# Designing a minibinder for an AbrB/MazE/SpoVT family protein

Target, an AbrB/MazE/SpoVT family DNA-binding domain-containing protein from Paenibacillaceae: MAVTAKSGKYFYAWSRILADGSFYLPDQALQEYGIHPDSQIILMTGRNTVRGFSVVCKEMIANSPLAAVFASIPQLRQLAVPEGETITFKERTFCWVHLNCNRYFTLPPGTWEQFGLKPGDRLLSLRATHLAFNNLLEGPFIEQAKQIPDLTAYG

Starting binder: GLEAHIARARRAIRRIPKLPLERQDLPVNDTLVNFKFIFDVLSDKVSEATREAGREAIRELRRLLREVRRRLAQ

Folding the sequences together gives this model.
Amino acid sequence: MAVTAKSGKYFYAWSRILADGSFYLPDQALQEYGIHPDSQIILMTGRNTVRGFSVVCKEMIANSPLAAVFASIPQLRQLAVPEGETITFKERTFCWVHLNCNRYFTLPPGTWEQFGLKPGDRLLSLRATHLAFNNLLEGPFIEQAKQIPDLTAYG
Amino acid sequence: GLEAHIARARRAIRRIPKLPLERQDLPVNDTLVNFKFIFDVLSDKVSEATREAGREAIRELRRLLREVRRRLAQ
Repeated sequence: MAVTAKSGKYFYAWSRILADGSFYLPDQALQEYGIHPDSQIILMTGRNTVRGFSVVCKEMIANSPLAAVFASIPQLRQLAVPEGETITFKERTFCWVHLNCNRYFTLPPGTWEQFGLKPGDRLLSLRATHLAFNNLLEGPFIEQAKQIPDLTAYG
Repeated sequence: GLEAHIARARRAIRRIPKLPLERQDLPVNDTLVNFKFIFDVLSDKVSEATREAGREAIRELRRLLREVRRRLAQ
């Protein structure tokens, strides 16, 4: 089950990258961010090499000061590059991907590697900002989440 | 433009400390994370003075976040 940590962070679940490169996004995260299955989503990493990625919520961005900023990066428009291929802009890595009706998306191994990840890695899905949630392999929240025995695990 | 986003960040820096302490962490972190993204995208298209103002806003937000977290840990 999802758990609020003492730091105020909300942990949705563990999710493991499957051998075929598929990854499940927790339903509670999708509901809270207004992300519908069978849609396109944007994945993003931070400026430095981070072992993980963010899922960006388009609808909340559209109602925020970030809307015009995202629109100013033409490489991020859907269909500007093939699904699962990456764009690097200002040392941030972006890609778009189709989230299927079962809440999985799939990436090739090379794309996972650009996020610092590989099949078999178990990531922590957690709330990051009101616009995006994170999926992390490493960091201080990982150690907190390991201490929660009933946190749901997928994959 | 970036100037408007700097002004918005500075308003947040002034307003967030007026909230009860337990309500300060989320908005200062949101402001910092979002402004850094905006700055990364827009900063090469503005004057050096505007870039420095943006860097200063980031430094102020980082200081504020550290102070909030220090006080919450007490």

All structures and binding effects described here come from computation, not from laboratory measurement.

## Round 1: D40A

The first swap is D40A. Binder D40, on helix 2, forms a salt bridge with target R92. The predicted outcome for binding is a steep decline, so the starting binder remains the best design so far. The variant has no reliable pose, probably because alanine cannot pair with the arginine's positive charge.

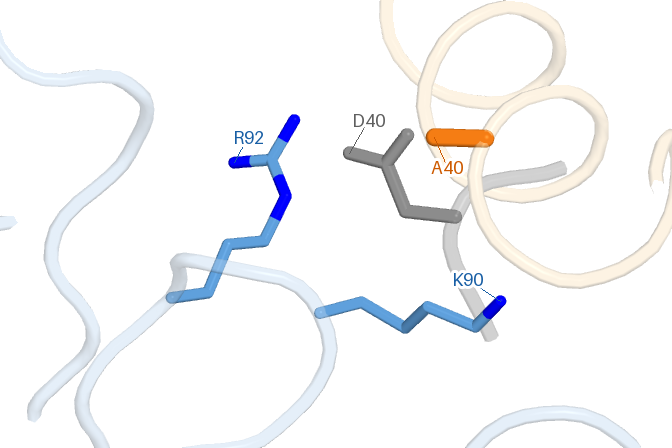
D40A near target K90 and R92, with the old side chain gray, the new one orange and target residues blue. Throughout, dashed lines are the polar contacts of just the one model drawn; some don't hold up in repeat predictions, and the text doesn't count them.

## Round 2: N29V+F37Q

On helix 2, binder N29 grazes target K9 and A128, while F37 lies against target V69, F70, R92 and F94. The N29V+F37Q form is predicted to grip far less tightly and is discarded. No clear pose emerges. Polar glutamine seems ill suited to this largely hydrophobic patch, though N29V may contribute.

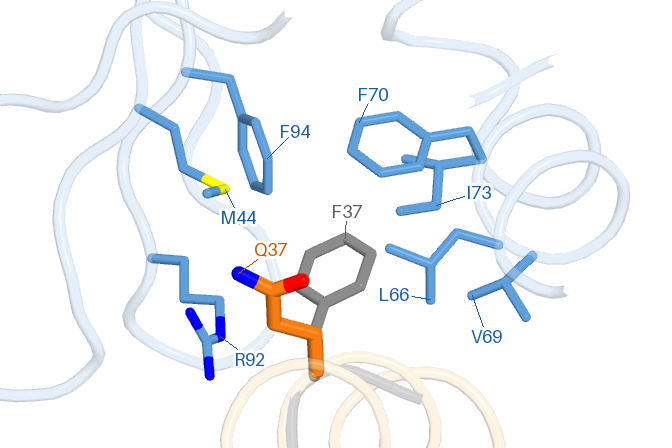
F37Q among target V69, F70, R92 and F94.

## Round 3: D30S+I38Q

Binder D30 touches target T129 and hydrogen-bonds to H130; further along helix 2, I38 rests on target L66 and V69. In the D30S+I38Q variant, the modelled hold is much weaker, and both swaps are dropped. Its placement is uncertain. Losing either the carboxylate or the nonpolar packing could be responsible.

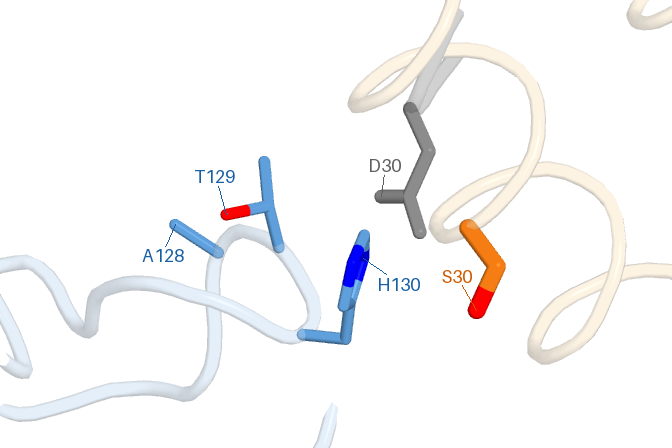
D30S beside target A128, T129 and H130.

## Round 4: L42F+R69V

Binder L42, on helix 2, only brushes target V69, and binder R69, on helix 3, makes no lasting contact. With L42F+R69V, the predicted outcome is an improvement, giving a new best design so far.

The pose shifts, and F42 lies against target A68 and V69, while the new valine stays off the interface. Binder L26 gains target Y10, F37 gains L66, and D30 forms a salt bridge with R127. The larger ring plausibly reaches surface that leucine missed, although the swaps are not separated here.

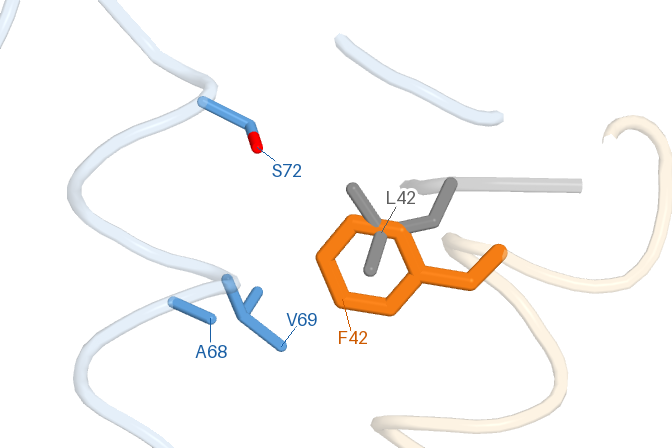
L42F beside target A68, V69 and S72.

## Round 5: L72W

Binder L72, on helix 3, lightly touches target K6. The L72W form is expected to grip far less tightly and is set aside. It finds no dependable pose, which the loss of so slight a contact does not explain.

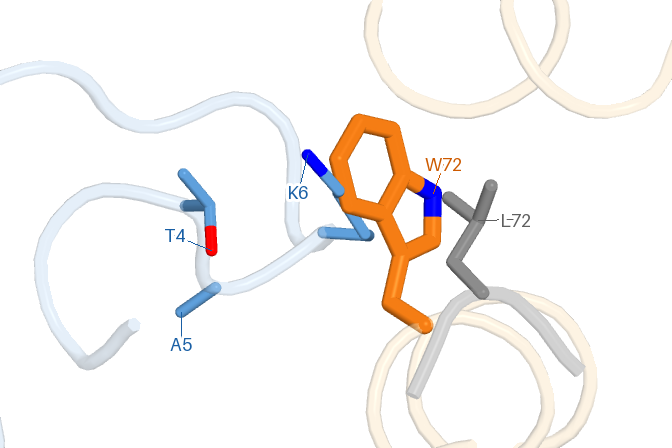
L72W near target T4, A5 and K6.

## Round 6: D25N+L72M

Binder D25, on helix 2, skims target K6 and Y10, and L72 skims K6. In the D25N+L72M variant, the predicted hold is weaker, so neither swap stays.

Neither new residue keeps a stable contact. Binder L26 also loses target Y10, N29 its hydrogen bond to the A128 backbone, and D30 its salt bridge with R127. Peripheral residues may help seat this end of helix 2.

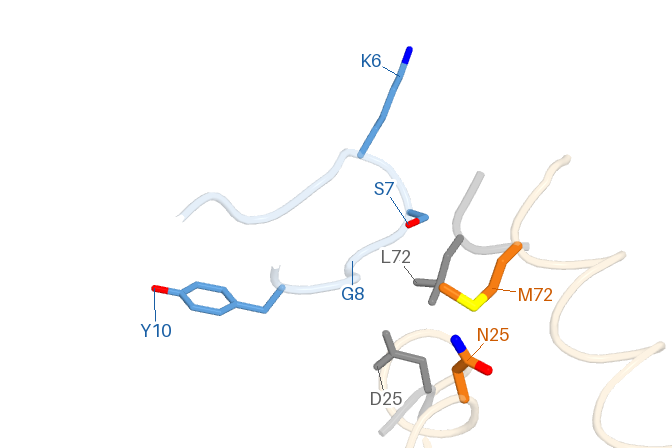
D25N+L72M, with target K6, S7, G8 and Y10.

## Round 7: R8K+D44K

Binder R8, on helix 1, leans on target P65, and loop residue D44 forms a salt bridge with target K90. The computed outcome of R8K+D44K is a sharp decline, and the pair is rejected. The pose is unresolved. Setting lysine against lysine probably turns attraction into repulsion, though R8K may also matter.

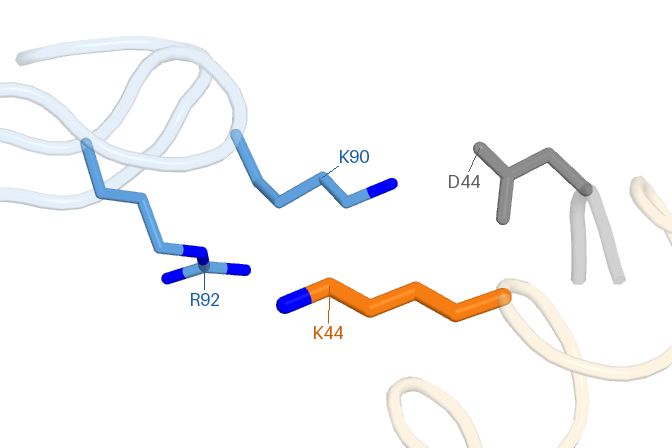
D44K near target K90 and R92.

## Round 8: N34H

Binder N34, midway along helix 2, touches target L66. The N34H form is predicted to grip more tightly and becomes the best design so far.

H34 keeps L66, adds target T129 and L131, and hydrogen-bonds to T129, while binder D30 gains packing against target H130. Histidine probably suits this mixed surface because its ring offers both a flat face and polar nitrogens.

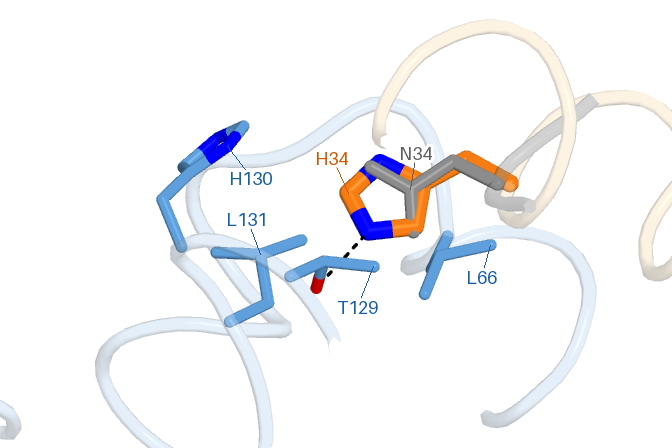
N34H among target L66, T129, H130 and L131.

## Round 9: N29H+F42L

Binder N29 now touches target V3 and hydrogen-bonds to the backbones of V3 and A128; F42 covers target A68 and V69. In the N29H+F42L variant, the expected hold is far weaker, and the swaps are abandoned. No convincing pose appears. Histidine may fit those backbone bonds poorly, and returning to leucine probably gives up packing.

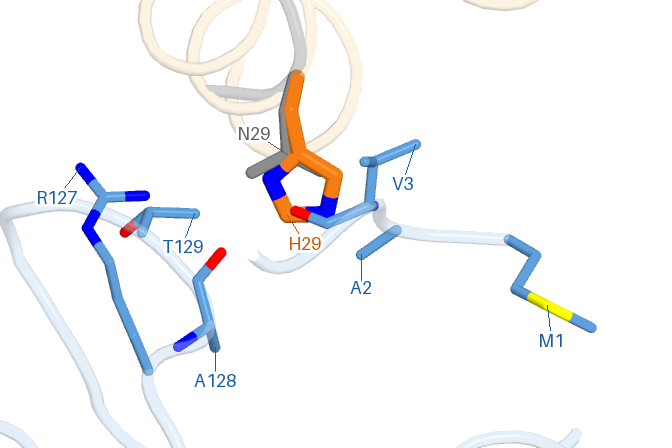
N29H near target V3, R127 and A128.

## Round 10: L26Q+I38S

On helix 2, binder L26 sits against target Y10 and R127, and I38 against target P65 and L66. For L26Q+I38S, the predicted outcome is a large decline, so neither is kept. The binder cannot be placed reliably. Small, polar serine seems a poor partner for proline and leucine, but L26Q's share is unknown.

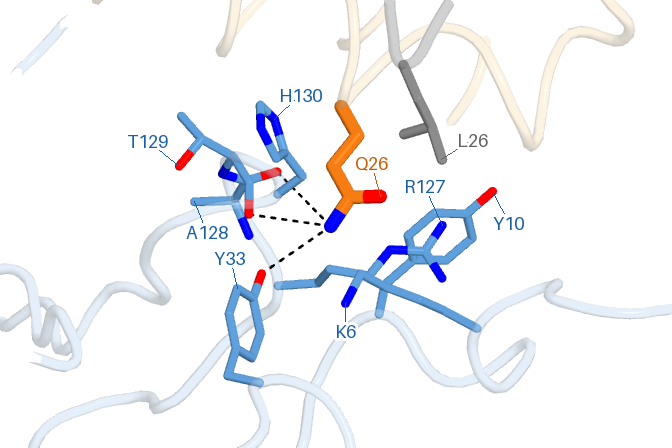
L26Q near target Y10, R127 and H130.

## Round 11: L26V+V41A

Binder L26 contacts target Y10 and R127. V41, late in helix 2, meets target V69 and F89 and makes a backbone hydrogen bond to K90. The L26V+V41A form is modelled as gripping much less tightly and is discarded.

In a different pose, V26 touches target R127, T129 and H130, while A41 only grazes K90. Alanine may be too short to span V69 and F89, although both swaps could contribute.

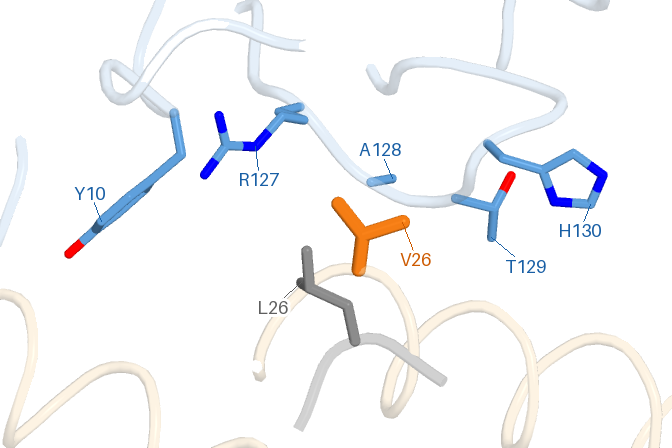
L26V beside target Y10, R127, T129 and H130.

## Round 12: D30Y+D40S

Binder D30 pairs with target R127 and hydrogen-bonds to H130, including its backbone. D40 now forms salt bridges with target R47 and R92. In the D30Y+D40S variant, the predicted hold is far weaker, and both acids are retained instead. No pose is trustworthy, probably because neutral side chains leave these arginines without partners.

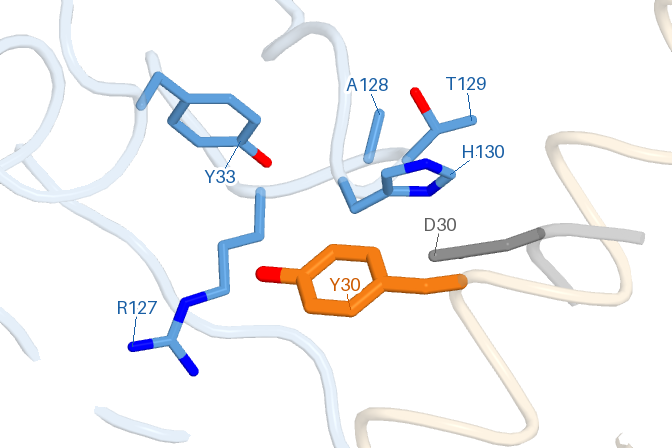
D30Y near target R127, T129 and H130.

## Round 13: I38A+V41F

Binder I38 rests on target P65 and L66, and V41 on target V69 and F89. The computed outcome of I38A+V41F is a steep decline, and the pair is dropped.

The pose shifts: A38 has no lasting contact, and F41 merely brushes target K90. Binder D25 gains a salt bridge with target R127, and L26 reaches T129 and H130. However, binder H5 loses target P65, D30 its bridge to R127, and H34 loses L66. Extra bulk at one position apparently cannot replace bulk removed from another.

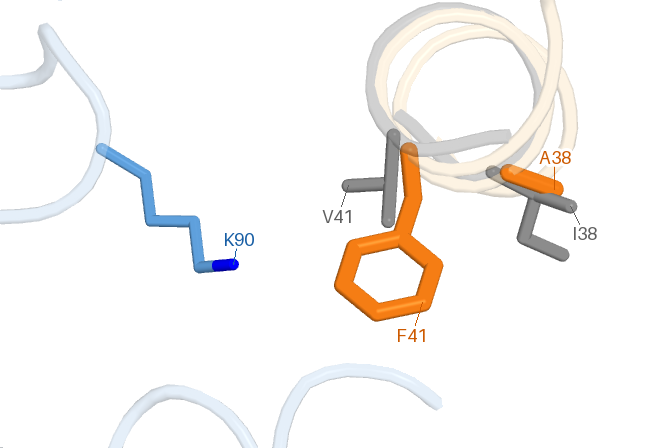
I38A+V41F near target K90, with the old binder laid onto the new pose.

## Round 14: L26F+I38G

Binder L26 lies against target Y10 and R127, and I38 against target P65 and L66. The L26F+I38G form is expected to grip far less tightly and is rejected. Its pose is undetermined. Glycine removes the packing side chain and may loosen the helix, while the effect of F26 cannot be separated.

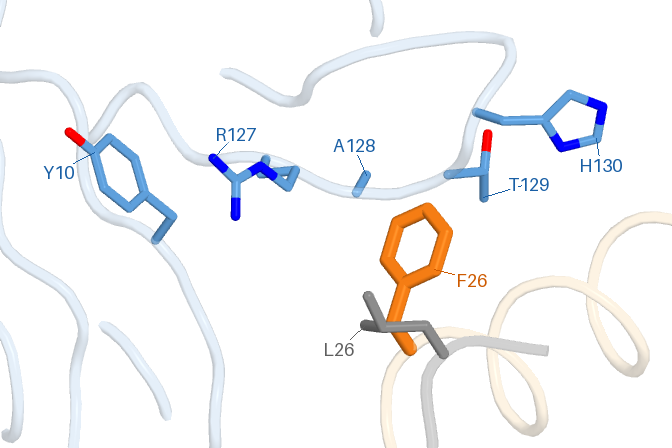
L26F near target Y10, R127 and H130.

## Round 15: I38M+L65F

Binder I38 covers target P65 and L66, while L65, on helix 3, skims target M1 and V3. In the I38M+L65F variant, the modelled hold is much weaker, so neither swap stays. No settled pose results. Methionine is nonpolar too, so isoleucine's branched shape may matter, unless L65F is the cause.

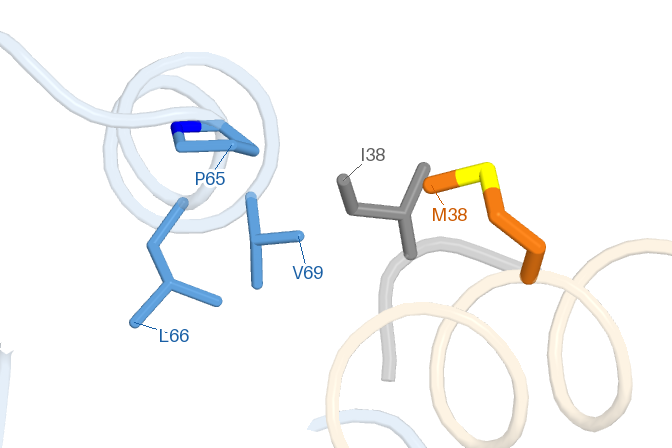
I38M beside target P65, L66 and V69.

## Round 16: R10E+L26N

Binder R10, on helix 1, has no stable target contact, and L26 touches target Y10 and R127. With R10E+L26N, the predicted outcome is an improvement, and this becomes the best design so far.

E10 remains off the interface, and N26 keeps only R127. Binder D40 gains packing against target R92, while V41 loses its backbone hydrogen bond to K90. These contacts do not clearly explain the gain. A less positive binder might suit the basic residues around the site, but neither swap is tested alone.

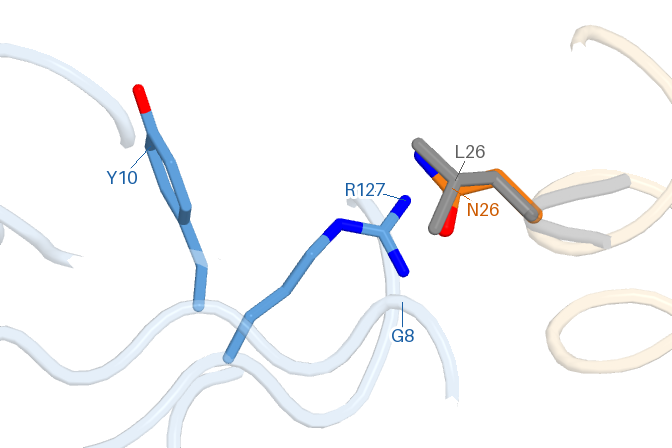
L26N near target G8, Y10 and R127.

## Round 17: P27N+F37M

Binder P27, on helix 2, makes no lasting contact, whereas F37 nestles among target M44, L66, V69, F70, R92 and F94. The P27N+F37M form is predicted to grip about as tightly and is not adopted.

N27 also stays clear of the target. M37 keeps its neighbors except F70 and F94, and binder D40 loses its packing on R92. Alongside round 2, this suggests that position 37 needs hydrophobic bulk more than an aromatic ring.

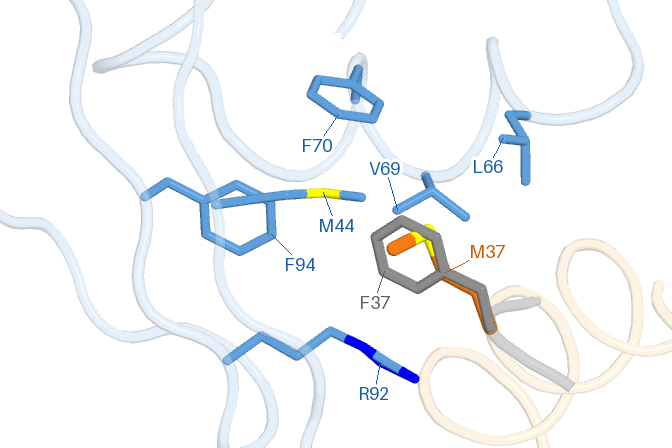
F37M among target M44, L66, V69, F70, R92 and F94.

## Round 18: D40E

Binder D40 lies against target R47 and R92 and forms salt bridges with both. In the D40E variant, the computed hold is essentially unchanged, so aspartate stays.

E40 preserves both bridges but packs only against R47, and binder K36 no longer sits near that like charge. Given the alanine and serine variants, negative charge appears to matter more here than length.

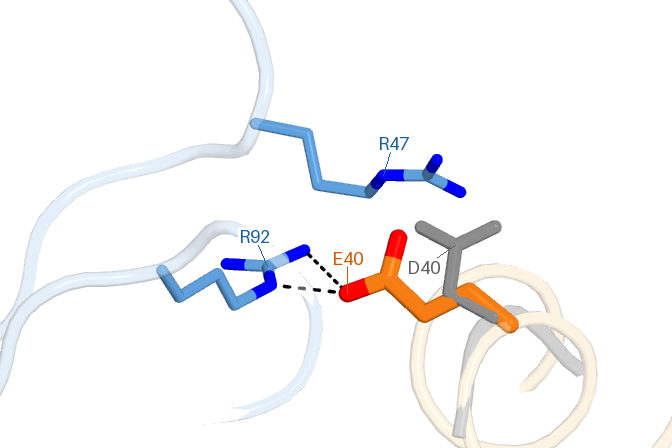
D40E with target R47 and R92.

## Round 19: F42V

Binder F42 rests on target A68 and V69. The predicted outcome of F42V is a large decline, so phenylalanine remains. The variant lacks a reliable pose. Valine is probably too short to cover this patch, consistent with the results for leucine.

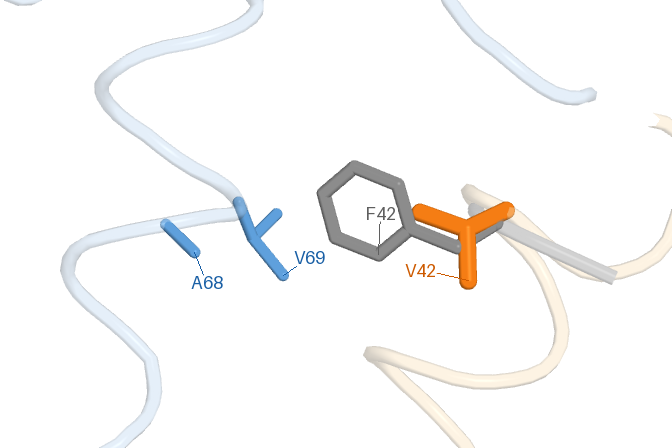
F42V beside target A68 and V69.

## What the target wants from a binder

The best design overall comes from round 16 and carries R10E+L26N+N34H+L42F+R69V. It is predicted to bind far better than the starting binder, with a confidently modelled interface.

Final binder: GLEAHIARAERAIRRIPKLPLERQDNPVNDTLVHFKFIFDVFSDKVSEATREAGREAIRELRRLLREVVRRLAQ

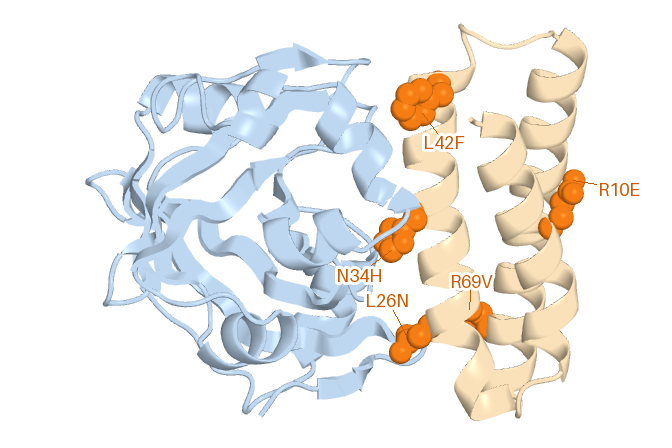
The final complex, with the target pale blue, the binder pale orange and side chains that differ from the start as orange spheres.

Binder helix 2 carries most of the interface. Against the target's nonpolar patch around P65, L66, A68, V69 and F89, the predictions favor phenylalanine or methionine at binder position 37, isoleucine at 38, valine at 41 and phenylalanine at 42. Binder H5 and R8 add contacts with target P65.

Around this core, they favor acids facing positive charges: binder D30 for target R127, aspartate or glutamate at 40 for target R47 and R92, and D44 for target K90. Binder H34 and N29 supply hydrogen bonds to target T129 and the A128 backbone, and asparagine is accommodated at binder position 26.

The predictions argue against removing or reversing those negative charges, shrinking the core side chains or making them polar, and adding bulk at binder positions 41 or 72. The evidence is firmest at 34, 40 and 42, where swaps are tested singly; most other preferences are inferred from pairs.